The binder covers a strongly basic patch on a 4-fold beta flower domain-containing protein from Chloroflexota. The patch consists mostly of loop residues: an arginine-rich stretch and a tryptophan from a separate loop. The binder is a helical miniprotein of 94 residues. Every structure and binding outcome described here is computed, and none is measured.

Target sequence: MKPIYSTNGEWVALIREGHLYDTRGDWIGWLEGRDIYTRDGEYAGFLSHDGRILHERVRRQRPRRPAPPTPPRIRPPSKVPLAPLFAEQPWNLVDVFEEAPEVFKYISDLRPDWEE

Starting binder sequence: SEEEARNARDDAWVKAVLRALVPDEDRRELERLFMRIVEALRRGDDAQFNRAYAEFMALAGRILAKLPRRDHKEFERILDILGRRVEQADRAAQ

Predicted starting complex, target first:
């Protein structure tokens, strides 16, 4: 499991086996290589080499991608390592979890598998 | 439509802010390069797109470097609005 941090050092997501989860363990998207897609198959950005999720401010439309089969939810870790000290991203890049987190749709409030 | 209304508000806001933040010469050139990007997408001309995109981004970087730090976020918002318009144009040209 790989924790994902925003530029300010906040733990914001997890990657496991090519899938992206929020910090509660709910599936919110997936990876194709370093490209990140939302549950609806919309391009959200890319995983930078320093472990942030970024996108370009000015870009061409990326084609929608068919979503993979919904993976099972995961149990998130109770603690994560300290975030790296990030350099400010170049001006042409946006940190998605800081500036546009709403592009990731969380699993709805109807999550019966949490009610044991 | 709500999209058309938002685009009109965004266009008016971008125009006003660029006039306030950016010298007229740079503003006119930035606008010219943006229209070349949209034209390239409309025509499906990838070579024109790549050239105009590179020139636009280089100019945007030079503009940003000349702006006081306090104005950087506002200029970045302009770029976000223009970026959404590029995506709209690309989608329409499909």
């Amino acid at each position: 499991m790989k924790p994902i941090y925003s530029t300010n050092g906040e733990w914001v997501a997890l990657i496991r086996e090519g899938h992206l989860y929020d910090t509660r363990g709910d599936w919110i998207g997936w990876l194709e290589g370093r490209d990140i897609y939302t549950r609806d198959g919309e391009y959200a950005g890319f995983l930078s080499h320093d472990g942030r999720i970024l996108h370009e401010r000015v870009r061409r439309q990326r084609p929608r991608r068919p979503a993979p089969p919904t993976p099972p939810r995961i149990r998130p870790p109770s603690k994560v390592p300290l975030a790296p000290l990030f350099a400010e991203q170049p001006w042409n890049l946006v940190d998605v979890f800081e500036e546009a987190p709403e592009v990731f749709k969380y699993i709805s409030d109807l999550r019966p598998d949490w009610e044991e | 439509s709500e999209e058309e209304a938002r685009n009109a508000r965004d266009d008016a806001w971008v125009k006003a802010v660029l006039r306030a933040l950016v010298p007229d010469e740079d503003r006119r050139e930035l606008e010219r390069l943006f229209m070349r990007i949209v034209e390239a997408l409309r025509r499906g001309d990838d070579a024109q797109f790549n050239r105009a995109y590179a020139e636009f981004m280089a100019l945007a970087g030079r503009i940003l470097a000349k702006l006081p730090r306090r104005d950087h976020k506002e200029f970045e918002r302009i770029l976000d609005i223009l970026g959404r318009r590029v995506e709209q144009a690309d989608r329409a040209a499909q």

The arginine-rich stretch of the target runs R57, V58, R59, R60 and Q61, with E56 just before it, and the tryptophan is W91. In the starting model, the binder's third and fourth helices supply nearly all the contacts, meeting the arginines with acidic side chains and V58 and W91 with largely nonpolar ones. Each design makes one replacement in the baseline, the best binder so far, which at first is the starting sequence.

## Design 1: A60V

Following A60V, predicted binding to the target is reduced. The binder's A60, in the third helix, rests its methyl group against the target's W91. With valine there, the model finds no dependable arrangement of the complex. Valine's branched side chain may need more room than the ring allows, and it is less suited to a helix. Alanine stays.

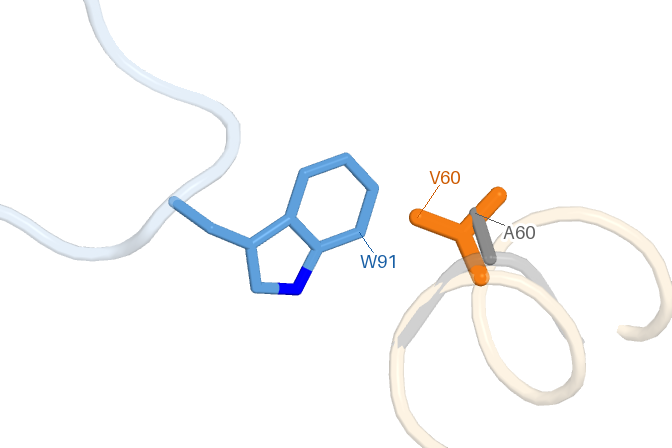
A60V beside the target's W91, with the old side chain in gray, the new one in orange and target residues in blue. Only one of the repeated predictions is pictured each time, with dashes for its possible hydrogen bonds; the text follows the consensus of the predictions, so the two can differ.

## Design 2: F56R

For F56R, computed binding to the target is much lower. The binder's F56, also in the third helix, only grazes the target's V58, and the arginine variant cannot be placed with confidence. So light a contact hardly explains the loss. The ring may support the binder's own fold, and a positive charge is probably unwelcome near so many target arginines. The replacement is dropped.

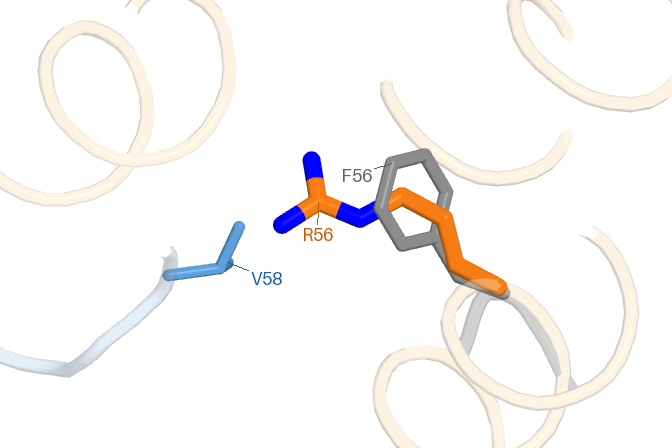
F56R near the target's V58, with the variant laid onto the earlier design's pose.

## Design 3: D46Y

Introducing D46Y is predicted to lower binding to the target sharply. In the third helix, the binder's D46 forms a salt bridge with the target's R60. Tyrosine is bulky and neutral, and the variant has no reliable docked position. The likely cost is the loss of a charge partner for R60, so aspartate is retained.

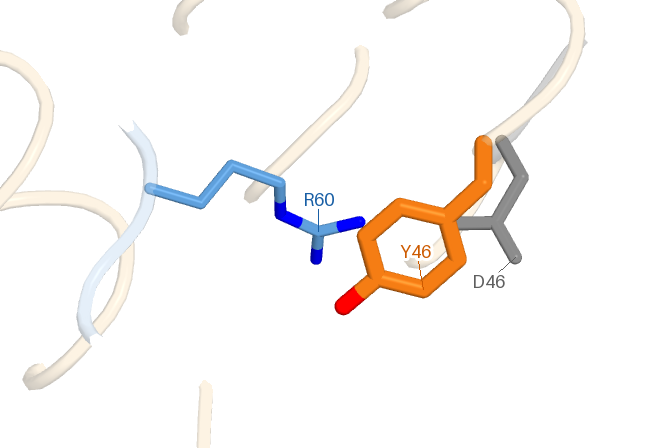
D46Y and the target's R60, with the variant superimposed on the earlier design's pose.

## Design 4: I37M

It would seem that I37M leaves predicted affinity for the target far higher. Position 37 lies in the binder's second helix, and neither isoleucine nor methionine keeps a consistent contact with the target, so the contacts do not explain the gain. The flexible, unbranched methionine might help the helices settle together, but that is conjecture. I37M is carried forward in the new baseline.

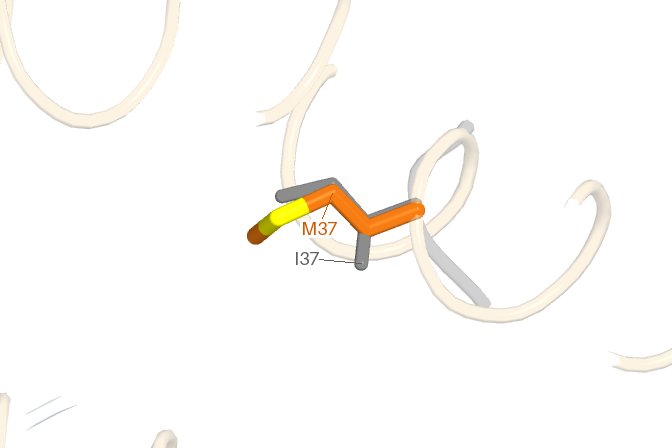
I37M in close-up, with no target residue near enough to be drawn.

## Design 5: D90Y

Per the model, D90Y probably impairs recognition of the target, and severely. The binder's D90, in the fourth helix, lies against the target's R60 and Q61, forming a salt bridge with the first and a hydrogen bond to the backbone of the second. Tyrosine keeps only a contact with Q61.

The binder's L41 and D46 also lose hold of R60, which now touches the binder's Y53. The binder's D80 moves away from the like-charged target residue E99, but that relief evidently does not compensate. D90 appears to help position R60 for its other partners, and it stays.

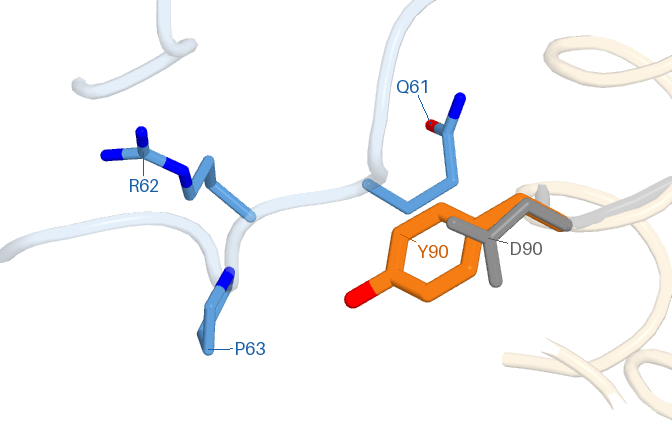
D90Y with the target's Q61, R62 and P63, the old binder being laid onto the new pose.

## Design 6: E87L

Relative to the baseline, E87L makes the modelled interaction with the target much weaker. The binder's E87, in the fourth helix, runs alongside the target's R59 and pairs with its charge. Leucine could offer nonpolar contact but no salt bridge, and the model cannot settle on a complex. Losing the charge pair is a plausible cause, and the baseline is unchanged.

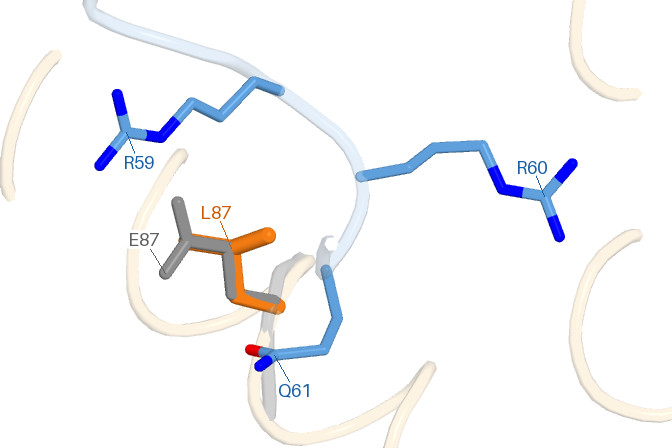
E87L near the target's R59, R60 and Q61, with the variant placed on the earlier design's pose.

## Design 7: E87D

Following E87D, predicted binding to the target is greatly reduced. Aspartate keeps the charge but is one methylene shorter, and it touches the target's Q61 instead of pairing with R59. The binder's Y53 also loses its hydrogen bond to the target's E56, and its D90 lies less closely against R60. Together with the leucine result, this suggests that position 87 needs both charge and reach. Glutamate remains.

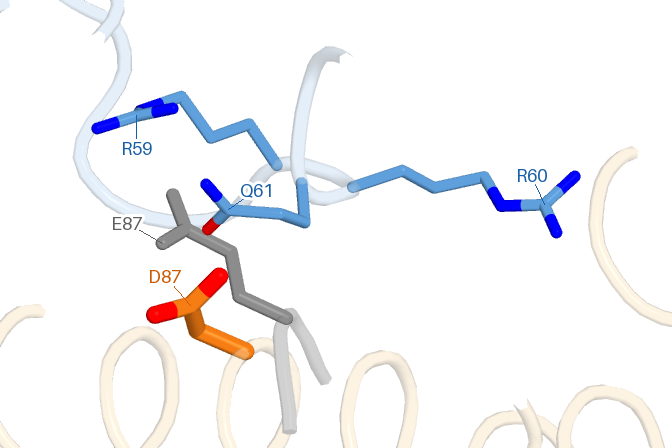
E87D alongside the target's R59, R60 and Q61.

## Design 8: F49I

For F49I, computed binding to the target is far lower. The binder's F49, in the third helix, lies against the target's R60, and the isoleucine variant yields no trustworthy complex. An aromatic ring offers arginine a broad face and can attract its positive charge. Isoleucine is nonpolar but lacks that face, which may account for the loss. Phenylalanine is kept.

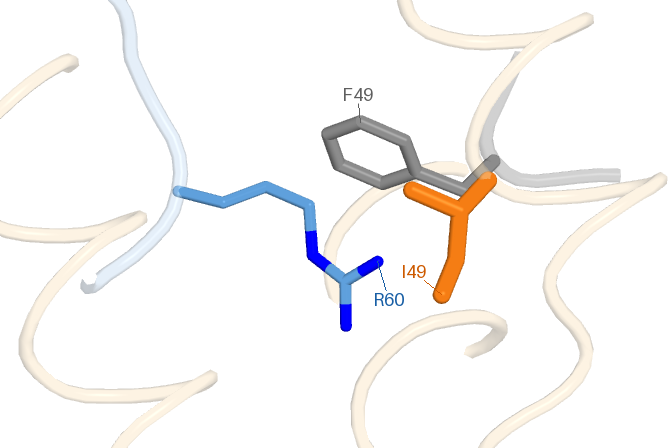
F49I beside the target's R60.

## Design 9: R91Q

Introducing R91Q is expected to leave binding to the target essentially intact. The binder's R91, near the end of the fourth helix, makes a hydrogen bond to the target's Q61, whereas glutamine only brushes that residue. This peripheral bond seems to contribute little, or its loss is offset by removing a positive charge near a basic surface. With no clear gain, the baseline keeps arginine.

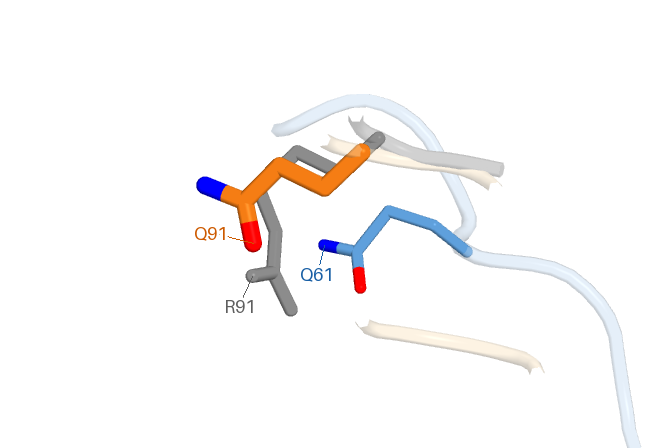
R91Q next to the target's Q61.

## Design 10: E76D

It would seem that E76D leaves predicted affinity for the target far lower. The binder's E76, in the fourth helix, contacts the target's R57 and forms a salt bridge with it, and aspartate does both as well. What disappears is the close packing of the binder's D80 against R57. The shorter acid may hold the arginine in a less favorable position, though this small change explains the large loss only in part. E76D is set aside.

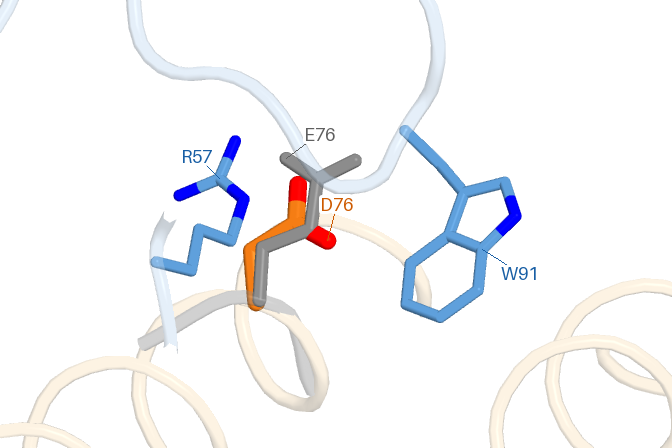
E76D with the target's R57 and W91.

## Design 11: V86D

Per the model, V86D probably impairs recognition of the target to a large degree. The binder's V86, in the fourth helix, lightly touches the target's V58 and R59. With aspartate, the placement of the binder becomes uncertain. Although an acid might seem to suit R59, a charge here may be partly shielded from water beside V58, or may disturb the binder's fold. Valine stays.

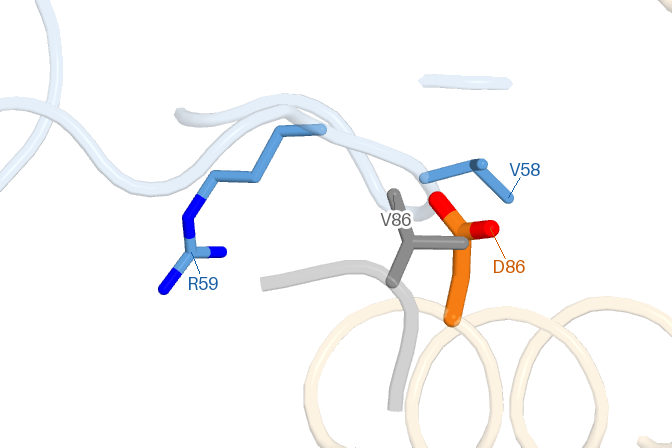
V86D near the target's V58 and R59.

## Design 12: L41H

Relative to the baseline, L41H makes the predicted interaction with the target much weaker. The binder's L41 reaches from the second helix to the target's R60, and the histidine variant produces no convincing bound arrangement. Leucine probably provides a nonpolar wall for the arginine that a polar ring reproduces poorly. The replacement is not kept.

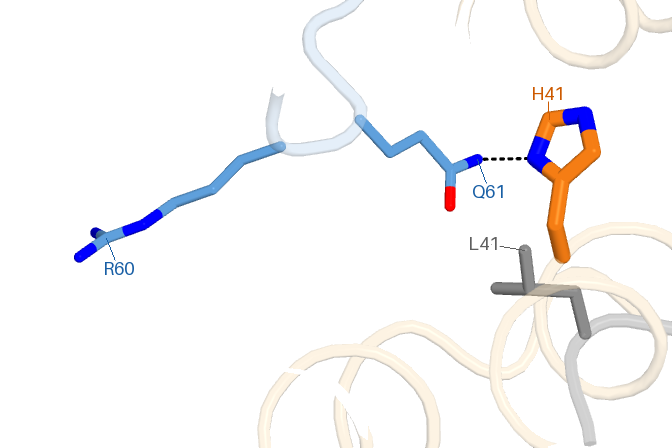
L41H beside the target's R60 and Q61.

## Design 13: E76W

Following E76W, modelled binding to the target is reduced. Tryptophan still lies against the target's R57 but cannot form glutamate's salt bridge. The loss is smaller than with aspartate, which keeps that bridge, so charge alone cannot explain this position. The fit around R57 seems to matter too, and glutamate remains in the baseline.

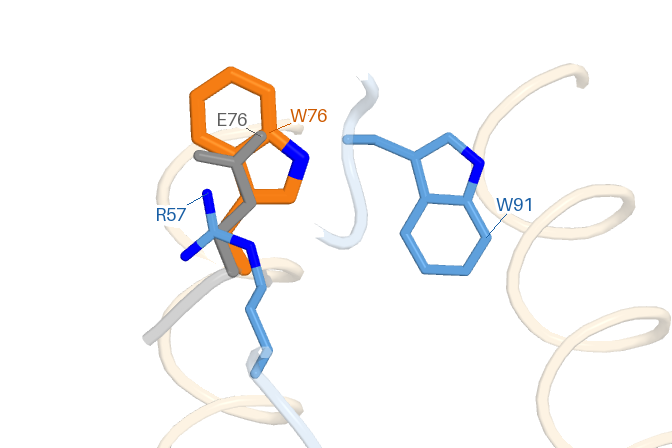
E76W with the target's R57 and W91.

## Design 14: A60I

For A60I, predicted binding to the target is much lower. Isoleucine touches the target's W91, as alanine does. Elsewhere, the binder's F56 closes on the target's V58, while its D80 loses its packing against R57. As with valine, a larger branched side chain seems to fit poorly here, perhaps shifting the neighboring contacts. Alanine is retained.

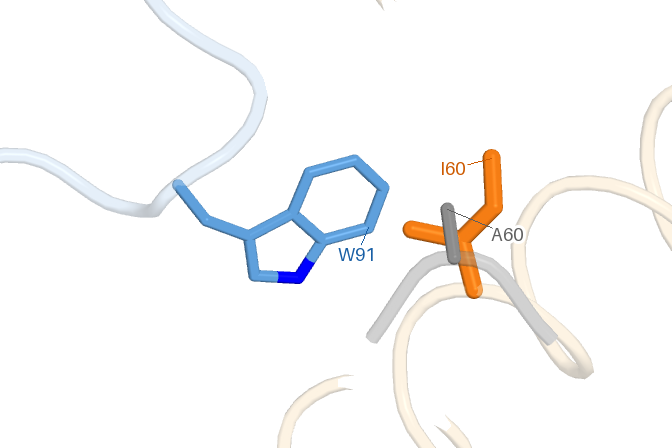
A60I against the target's W91.

## Design 15: Y53R

Introducing Y53R is predicted to lower binding to the target substantially. The binder's Y53, in the third helix, lies against the target's V58 and hydrogen-bonds to both its backbone and the target's E56. Arginine preserves the V58 contacts and forms a salt bridge with E56. The binder's M37 and F56 also gain contact with V58, although its D80 no longer nestles against R57.

These added contacts do not reveal why the design fares so poorly. Possibly the rigid ring fits better, or the new positive charge is repelled by nearby target arginines. Tyrosine stays.

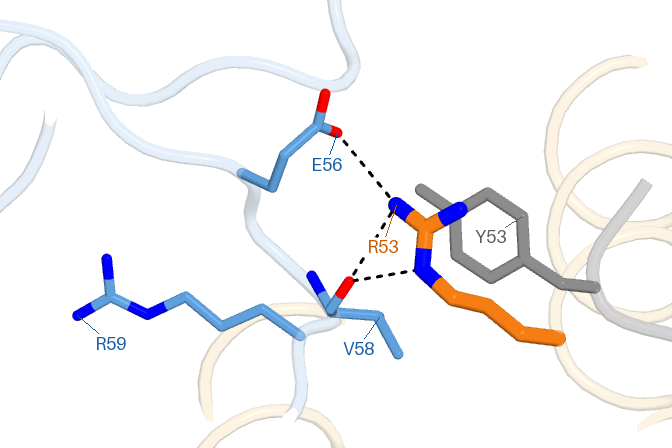
Y53R with the target's E56, V58 and R59.

## Design 16: L64F

It would seem that L64F leaves predicted affinity for the target higher. The binder's L64, in the third helix, touches the target's W91, and phenylalanine maintains that contact with a broader, aromatic surface. The binder's L79 also gains a contact with the target's V58. The ring plausibly complements the tryptophan and tightens the surrounding nonpolar cluster. L64F is carried forward.

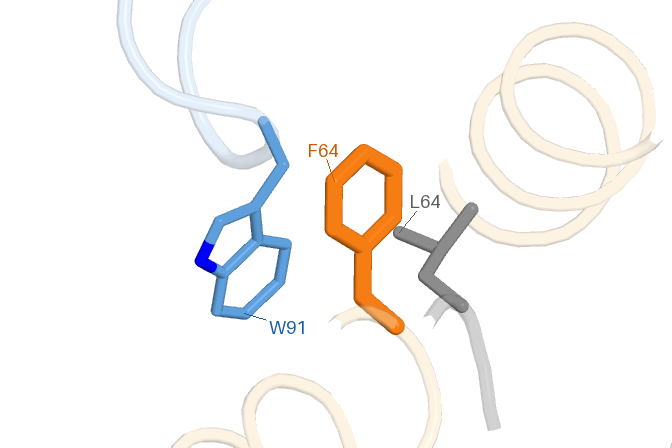
L64F against the target's W91.

## The final binder and its target

The best design combines I37M and L64F. Its predicted binding is far better than that of the starting binder, and its interface is modelled with confidence.

Final binder sequence: SEEEARNARDDAWVKAVLRALVPDEDRRELERLFMRMVEALRRGDDAQFNRAYAEFMALAGRIFAKLPRRDHKEFERILDILGRRVEQADRAAQ

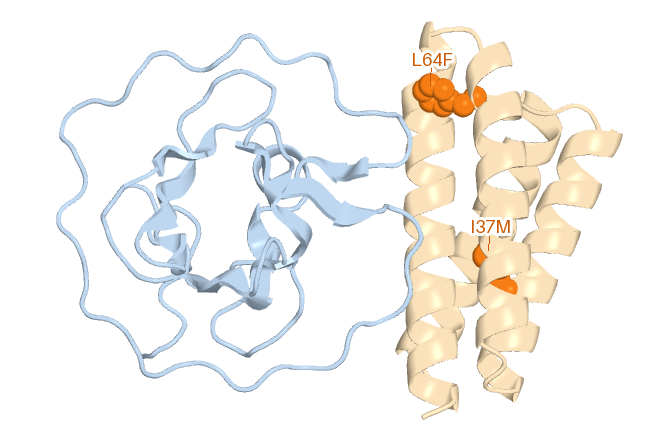
The whole final complex, with the target in pale blue, the binder in pale orange and the side chains that differ from the start as orange spheres.

The predictions favor a binder that meets each of three target arginines with well-placed acids: E76 and D80 for R57, E87 for R59, and D46 and D90 for R60. Glutamate is preferred to aspartate at both 76 and 87. Around the target's R60, the models also prefer the binder's nonpolar L41 and aromatic F49.

At the target's V58, they favor the binder's Y53, which combines ring contact with a hydrogen bond to the target backbone. At the target's W91, they favor a small alanine at binder position 60 and an aromatic ring at 64, with the binder's M57 and L79, both untested, completing the cluster. Methionine is favored at binder position 37 despite having no lasting target contact, and position 91 accepts arginine or glutamine.

The predictions argue against removing or shortening the tested acids, placing larger branched side chains at binder position 60, and introducing charge at 53, 56 or 86, beside the target's V58.